The target is the N-terminal domain-containing protein of the type II secretion system GspE family from an Omnitrophica bacterium, possibly just one domain of the full protein.

Target sequence: MAARKLKVKLGEILIQIGSLNLEQLKEVLTLQQMSPSKLIGEILIEKGYLQKEDIDTALVIQQGYPYLNISHYKIEPKILRKFPLDLMVKFKFVPLDLVGDVLTIAVGSFSYKSVILKKLKHYKVRIFISTYKEIREVLENYYG

Starting binder, an 88-residue minibinder: DDERLAERIAEAVRRELGDVEVEVELGELPEDDPDGLAGRPAIVRINGESVFAGYYPSVYDRDNPLHRVFVNLPPSQKRVLRLDVRAN

Folding the sequences together gives this model.
Amino acid sequence: MAARKLKVKLGEILIQIGSLNLEQLKEVLTLQQMSPSKLIGEILIEKGYLQKEDIDTALVIQQGYPYLNISHYKIEPKILRKFPLDLMVKFKFVPLDLVGDVLTIAVGSFSYKSVILKKLKHYKVRIFISTYKEIREVLENYYG
Amino acid sequence: DDERLAERIAEAVRRELGDVEVEVELGELPEDDPDGLAGRPAIVRINGESVFAGYYPSVYDRDNPLHRVFVNLPPSQKRVLRLDVRAN
Repeated sequence: MAARKLKVKLGEILIQIGSLNLEQLKEVLTLQQMSPSKLIGEILIEKGYLQKEDIDTALVIQQGYPYLNISHYKIEPKILRKFPLDLMVKFKFVPLDLVGDVLTIAVGSFSYKSVILKKLKHYKVRIFISTYKEIREVLENYYG
Repeated sequence: DDERLAERIAEAVRRELGDVEVEVELGELPEDDPDGLAGRPAIVRINGESVFAGYYPSVYDRDNPLHRVFVNLPPSQKRVLRLDVRAN
């Protein structure tokens, strides 16, 4: 099968990354029918079901950046120890894998992309998207 | 060749998980990625259940280059596979 743009709905992404459940999605879709000028993300925030950061993460994944549930991935301790804890906490990322100079990281926010790239400038950086909750949990598991 | 790569990814998943049905759908890189950060996205279907995956080219051996593929397994398994798959 030839490559093509993957089309995944925002609500499906939000459920898969754990920011939303199916009952909440059904309610919001019904409410959107009553207010068709509103975006689903706006209704989700108004209902208090998630924050803007959750929407932003899901939109990045929808654009084609790959998601990885880092809570289900085992980071080799030797890779993790190469990076200061305060750097990972401050900029919301964790290393996943290092092969030669290719460093794969999980990032919890695109807001820090430029700073992360500057701090990691001697690596060829590749990213997966994870939620901030997943990043925090992983760091707590290894360092807490 | 995308068709061959998708089949090699499917074979690697089957080798890791045993007797499962696997389908792989490769996506395109994001259009707006000026720093070249994204791995190539994919959807993997394991016994009909869709999971997110992604992969990067890596070069462990210049004579036998590999892609490193990460596959989120279904949530009940609480596991991500890291697979090395032949690039050519």

The site is broad. It takes in the target's N-terminal loop around Leu6, a loop stretch from Gly64 to Tyr73, strands carrying Asp97, Val99 and Arg126 to Phe128, and helical residues such as Gln16 and Lys113. All structures and outcomes here come from computation, not from measurement. Swaps are always in the binder, and each mutant is built on the best design so far and compared with it.

The first mutant is E28Q+A42V, and relative to the starting design, predicted binding is about unchanged. The binder's Glu28 lies against the target's Arg4 and shares a backbone hydrogen bond with it, whereas Gln28 only grazes the target's Lys5 and Gly64. Position 42 has little contact as either alanine or valine. The hold on Arg4 thus appears dispensable. Neither swap is kept.

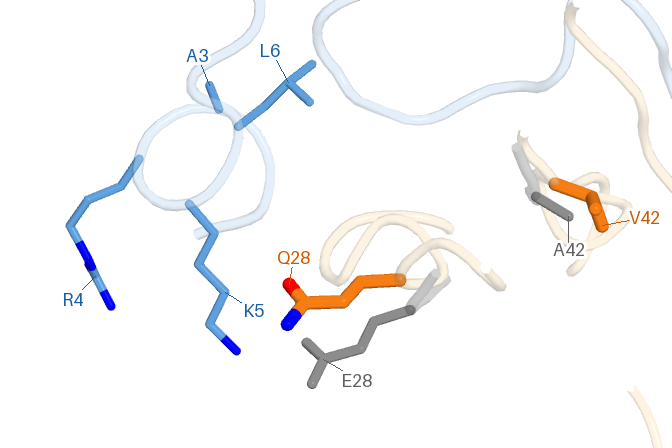
Close-up of E28Q+A42V near the target's Ala3, Arg4, Lys5 and Leu6, with old side chains gray, new ones orange and target residues blue. Only one of the repeated predictions is pictured each time, with dashes for its possible hydrogen bonds; some don't hold up in repeat predictions, and the text doesn't count them.

Per the model, E3S+I43R+G54V probably does not alter affinity for the target. The binder's Ile43 rests on the target's Leu6, a hydrophobic pairing that the charged Arg43 hardly maintains. Position 3 stays off the interface, and Val54 only brushes the target's Phe128. Meanwhile the binder's Tyr55 picks up the target's Pro66, Thr104 and Arg126, so gains may offset losses. The starting design stays.

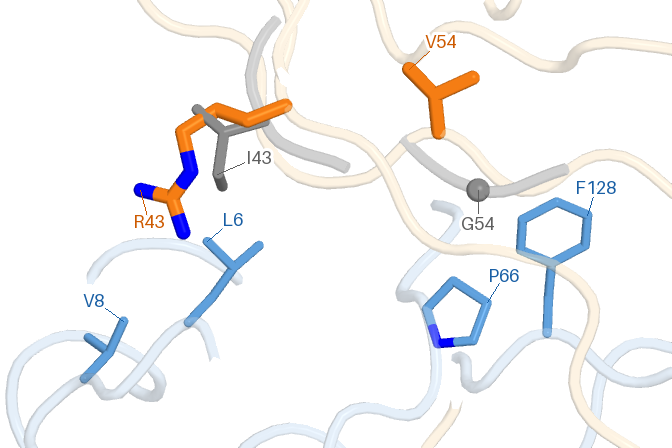
Close-up of I43R and G54V with the target's Leu6, Val8, Pro66 and Phe128.

Consider L37F, which is predicted to improve binding. In a binder loop, Leu37 lies against the target's Lys113, Leu117, Val125 and Ile127, and its backbone hydrogen-bonds to that of Ile127. Phe37 keeps this bond but packs only on Leu117, so local contacts do not explain the gain. Farther away, the binder's Ser50 gains a hydrogen bond to the target's Gln16, and its Phe70 reaches the target's Leu96. This becomes the best design so far.

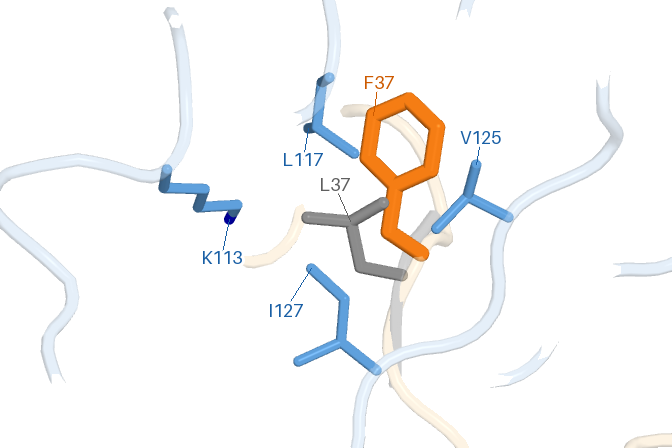
Close-up of L37F with the target's Lys113, Leu117, Val125 and Ile127.

With D2E+F37L, predicted binding holds about level with the best design so far. The binder's Glu2 meets the target's Ala2 and Ala3 just as Asp2 does. The restored Leu37 touches the target's Leu117 and Ile127 and keeps the backbone bond. Since this reversal, alongside D2E, costs nothing evident, phenylalanine's advantage is uncertain, and either hydrophobic residue may serve. Phe37 remains in place.

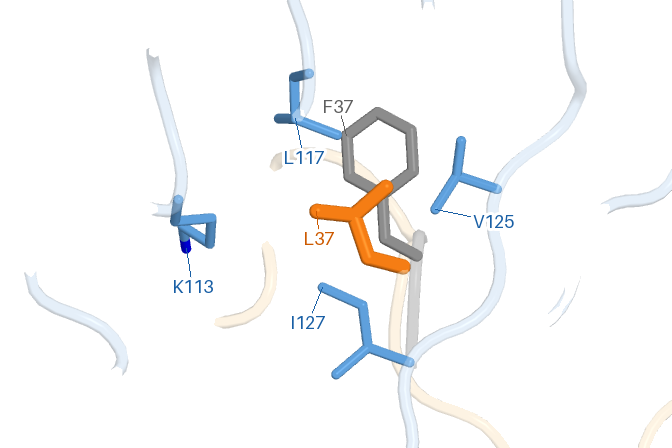
Close-up of F37L with the target's Lys113, Leu117, Val125 and Ile127.

According to the model, R40L+V80F probably lowers affinity a great deal. The binder's Val80, on a strand, fits against the target's Leu68, His72 and Tyr73 and pairs with the backbone of His72. The bulkier Phe80 trades His72 for Ile70 and loses that pairing. Leu40 gives up Arg40's faint touch on the target's Pro66, and the binder's Phe37 loses its backbone bond to the target's Ile127. The blame cannot be assigned to one swap, and both are dropped.

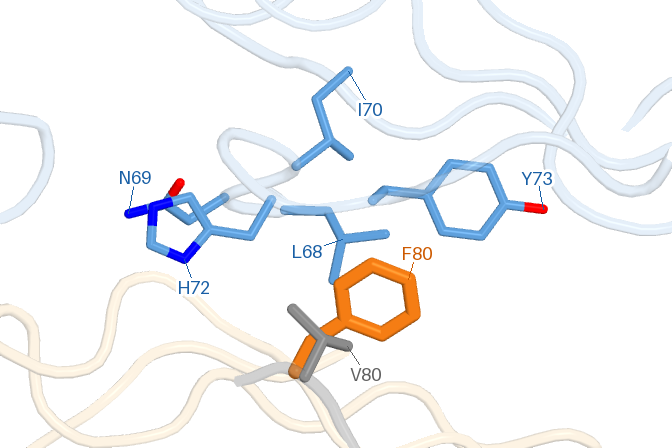
Close-up of V80F with the target's Leu68, Asn69, Ile70, His72 and Tyr73.

Take S50Y+A53G, which is expected to worsen binding. On a binder strand, Tyr50 keeps Ser50's backbone hydrogen bond to the target's Gln16 and adds packing there. Gly53 loses alanine's light contact with the target's Pro66, and the binder's Asp33 comes off the target's Tyr65. Glycine tends to loosen strands, which might outweigh the added packing, though the swaps are not tested apart. The mutant is set aside.

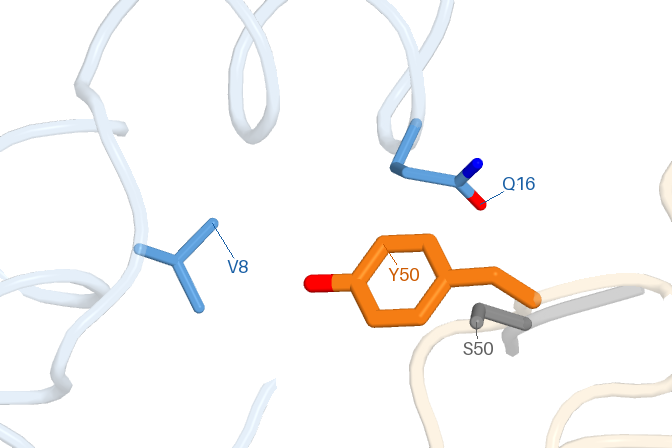
Close-up of S50Y with the target's Val8 and Gln16.

For E28K+P30K+R68Y, predicted binding deteriorates sharply against the best design so far. The binder's Lys28 keeps its hold on the target's Arg4, and Lys30 covers the target's Gly64 and Tyr65 as proline does. The clearest change is that the binder's Arg68 forms a salt bridge with the target's Asp97, while neutral Tyr68 merely skims the target's Val99. Losing that charge pair is a plausible cause, as is adding positive charge near the target's basic N-terminus. Nothing is carried forward.

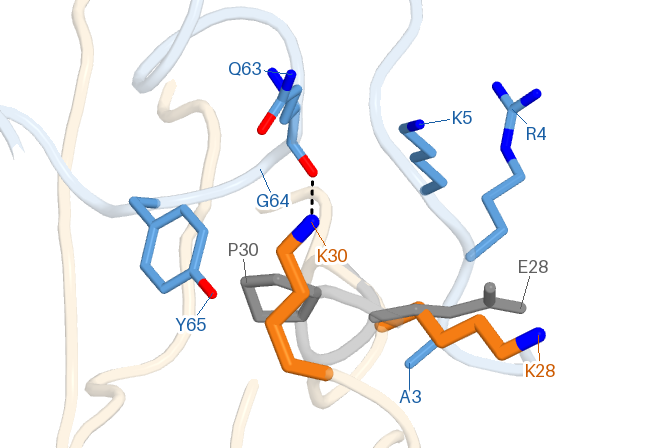
Close-up of P30K and E28K with the target's Ala3, Arg4, Lys5, Gln63, Gly64 and Tyr65.

Per the model, L26F+A38K probably weakens affinity by a large margin. Position 26 is at the fringe of the interface with either side chain. The binder's small Ala38 sits against the target's Tyr65, but the long, charged Lys38 finds no stable partner. The binder's Pro30 and Asp33 leave Tyr65 as well, suggesting that the loop no longer settles around this ring. Both swaps are discarded.

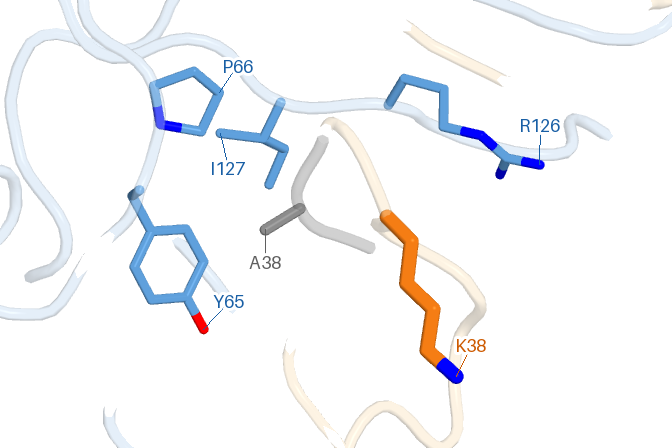
Close-up of A38K with the target's Tyr65, Pro66, Arg126 and Ile127.

Consider E28M+F70I+R82H, which is predicted to worsen binding greatly. The binder's Phe70 reaches from its strand to the target's Leu68, Tyr73, Leu96, Asp97 and Phe128, and Ile70 retains only Phe128. His82 still touches the target's Tyr73 but lacks Arg82's hydrogen bond to it and salt bridge to the target's Asp97. Met28 loses the backbone bond to the target's Arg4, and the whole binder shifts. Thinner packing and lost charge pairing may both contribute. The mutant is not kept.

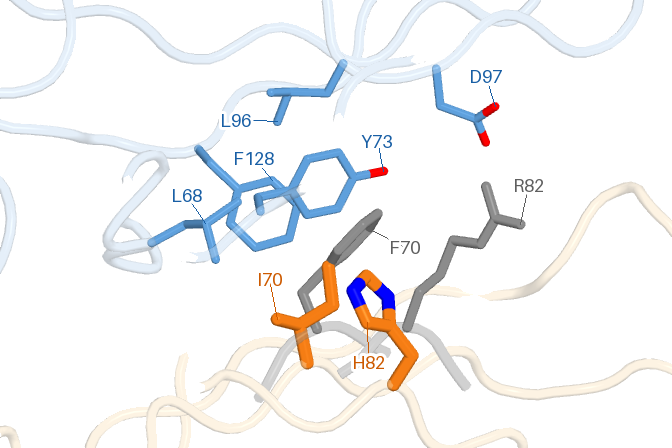
Close-up of F70I and R82H with the target's Leu68, Tyr73, Leu96, Asp97 and Phe128.

With F70A alone, predicted binding falls far below that of the best design so far. The model can no longer place the binder with confidence, so there are no new contacts to read. Alanine's methyl group cannot span the largely hydrophobic patch between the target's Leu68, Tyr73 and Phe128. Because this swap is isolated, it is good evidence that the ring anchors the modelled complex. The binder keeps Phe70.

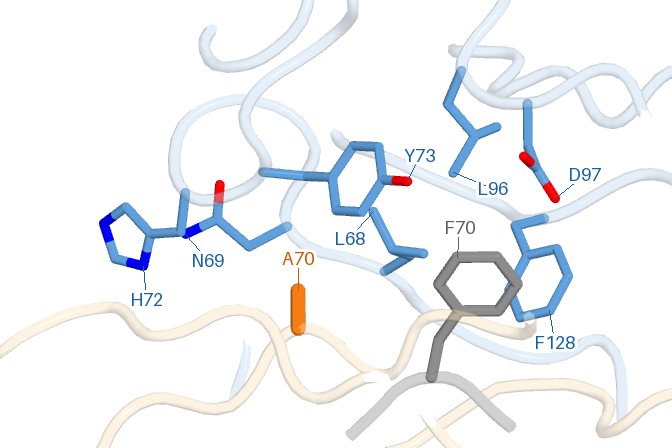
Close-up of F70A, laid onto the earlier design's pose, with the target's Leu68, Asn69, His72, Tyr73, Leu96, Asp97 and Phe128.

The model suggests that E31L+A53L lowers affinity for the target. The binder's Glu31 and Ala53 only graze the target's Lys5 and Pro66, respectively, and neither leucine makes lasting contact. The binder's Asp35 gains a salt bridge to the target's Lys113, but its Pro30 and Asp33 again slip off the target's Tyr65. The harm may therefore be indirect, acting through the position of that binder loop. Neither swap is retained.

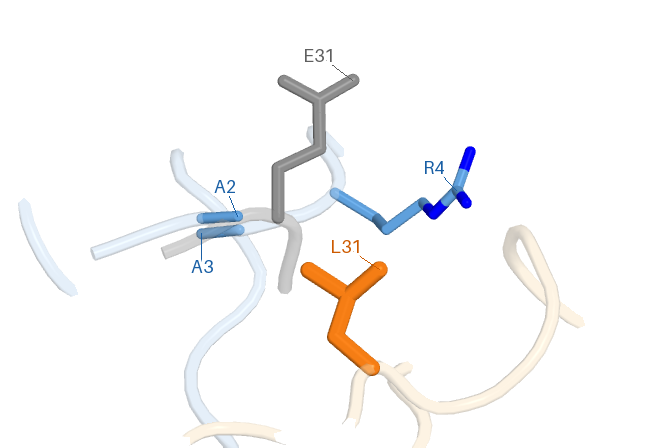
Close-up of E31L, with the old binder laid onto the new pose, near the target's Ala2, Ala3 and Arg4.

Take G39P+S58I, which is expected to improve binding. The binder's Gly39 hardly reaches the target, whereas Pro39 nestles against the target's Pro66, Ile127 and Phe128. On a binder strand, Ile58 meets the target's Val99, where Ser58 has no lasting partner. Both swaps put nonpolar carbon against nonpolar surface, and proline may also stiffen its loop, so either could be responsible. The pair joins Phe37 in the best design so far.

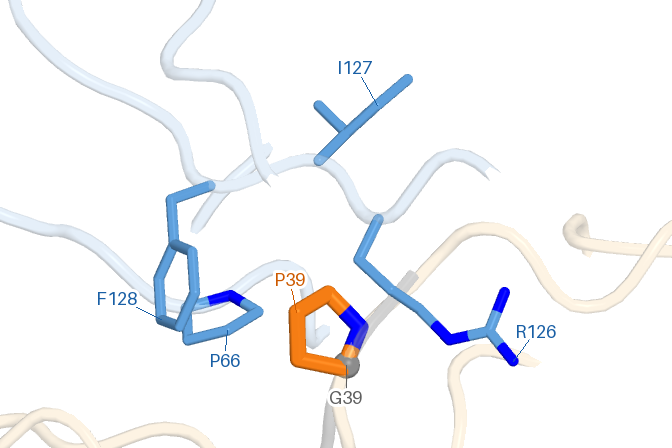
Close-up of G39P with the target's Pro66, Arg126, Ile127 and Phe128.

For E25L+V80Y, predicted binding stays much the same as in the best design so far. Leu25 loses Glu25's contact with the target's Leu6. Tyr80, like Phe80 earlier, exchanges the target's His72 and its backbone bond for Ile70, while the binder's Asp35 and Phe37 gain contacts with the target's Lys113. A ring at position 80 can apparently be tolerated, so losing His72 is unlikely to be the whole explanation for R40L+V80F. These swaps are left behind.

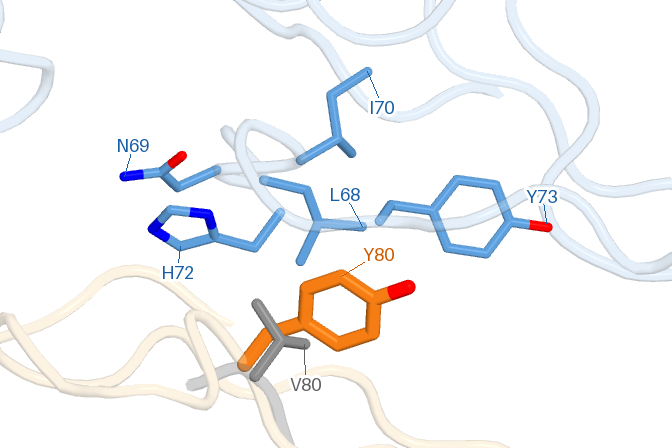
Close-up of V80Y with the target's Leu68, Asn69, Ile70, His72 and Tyr73.

Per the model, K78R probably leaves affinity where it is. Lysine and arginine are both long and positive, and each lies against the target's His72 from this binder strand. A salt bridge appears elsewhere, between the binder's Asp33 and the target's Lys113, without evident benefit. The binder keeps Lys78.

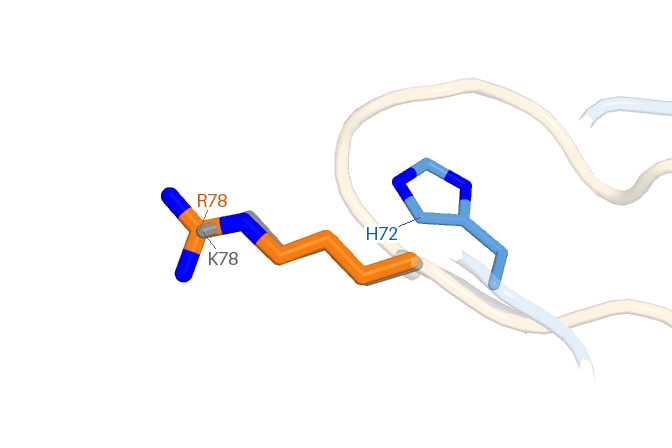
Close-up of K78R with the target's His72.

Consider G36D+Y55F+H67L, which is predicted to improve binding. The binder's Gly36 only brushes the target's Arg126, while Asp36 hydrogen-bonds to it through the backbone. No salt bridge is seen, though a negative charge may suit this basic neighborhood. Positions 55 and 67 make no steady target contact before or after, so any effect of theirs is presumably indirect. The binder's Phe70 also regains the target's Leu96. All three swaps enter the best design so far, with the credit unresolved.

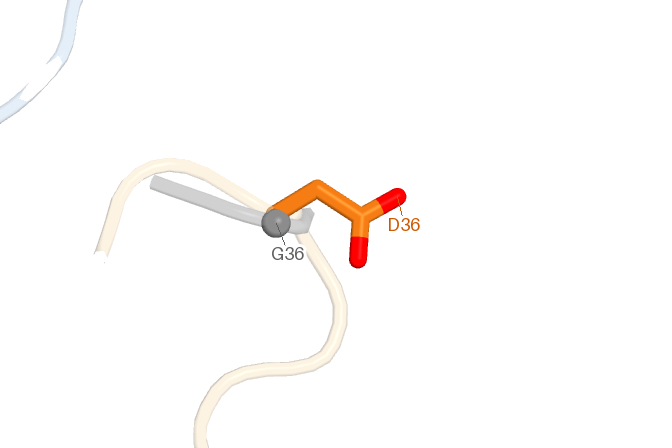
Close-up of G36D, with no target residue near enough to be drawn.

With I58V+F70N, predicted binding deteriorates relative to the best design so far. The binder's Val58 still covers the target's Val99. The smaller, polar Asn70 keeps the target's Leu68 and Phe128 but loses Tyr73, Leu96 and Asp97, and the binder's Arg68 no longer packs against Asp97. Position 70 is the likelier cause, in line with the isoleucine and alanine results, although this drop is milder. The mutant is dropped.

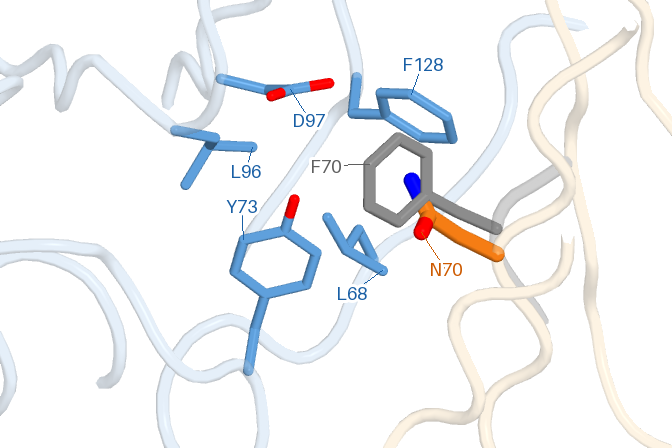
Close-up of F70N with the target's Leu68, Tyr73, Leu96, Asp97 and Phe128.

The best design overall carries G36D+L37F+G39P+Y55F+S58I+H67L. Its predicted binding is far better than that of the start, and its interface is modelled with confidence.

Final sequence: DDERLAERIAEAVRRELGDVEVEVELGELPEDDPDDFAPRPAIVRINGESVFAGFYPIVYDRDNPLLRVFVNLPPSQKRVLRLDVRAN

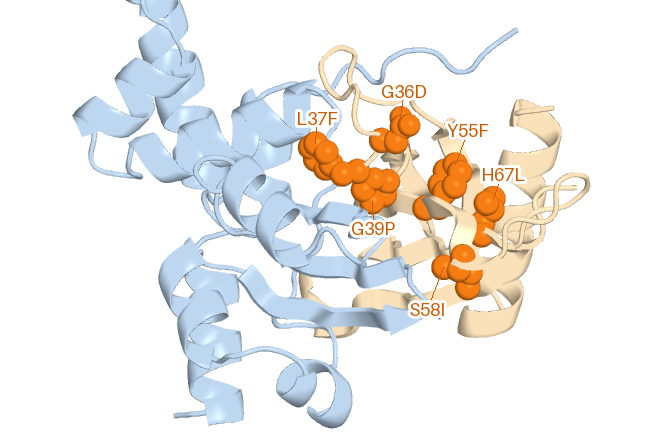
The whole final complex, with the target pale blue, the binder pale orange and side chains that differ from the start shown as orange spheres.

For this target, the predictions most clearly favor a large aromatic side chain at binder position 70, spanning the target's Leu68, Tyr73, Leu96 and Phe128. Beside it, they favor arginines at binder positions 68 and 82 to pair with the target's Asp97, though these are only changed in combination with other swaps.

They also favor a binder loop that stays seated on the target's Tyr65 through Pro30, Asp33 and a small Ala38, and that continues with Asp36 near the target's Arg126, a hydrophobic residue at 37 backbone-bonded to the target's Ile127, and proline at 39. A branched nonpolar residue at binder position 58 suits the target's Val99. Contacts with the target's N-terminal loop look more forgiving, as does the choice of lysine or arginine at binder position 78. The changes to avoid, on these predictions, are shrinking Phe70, removing the charges that face Asp97, and pulling the loop away from Tyr65.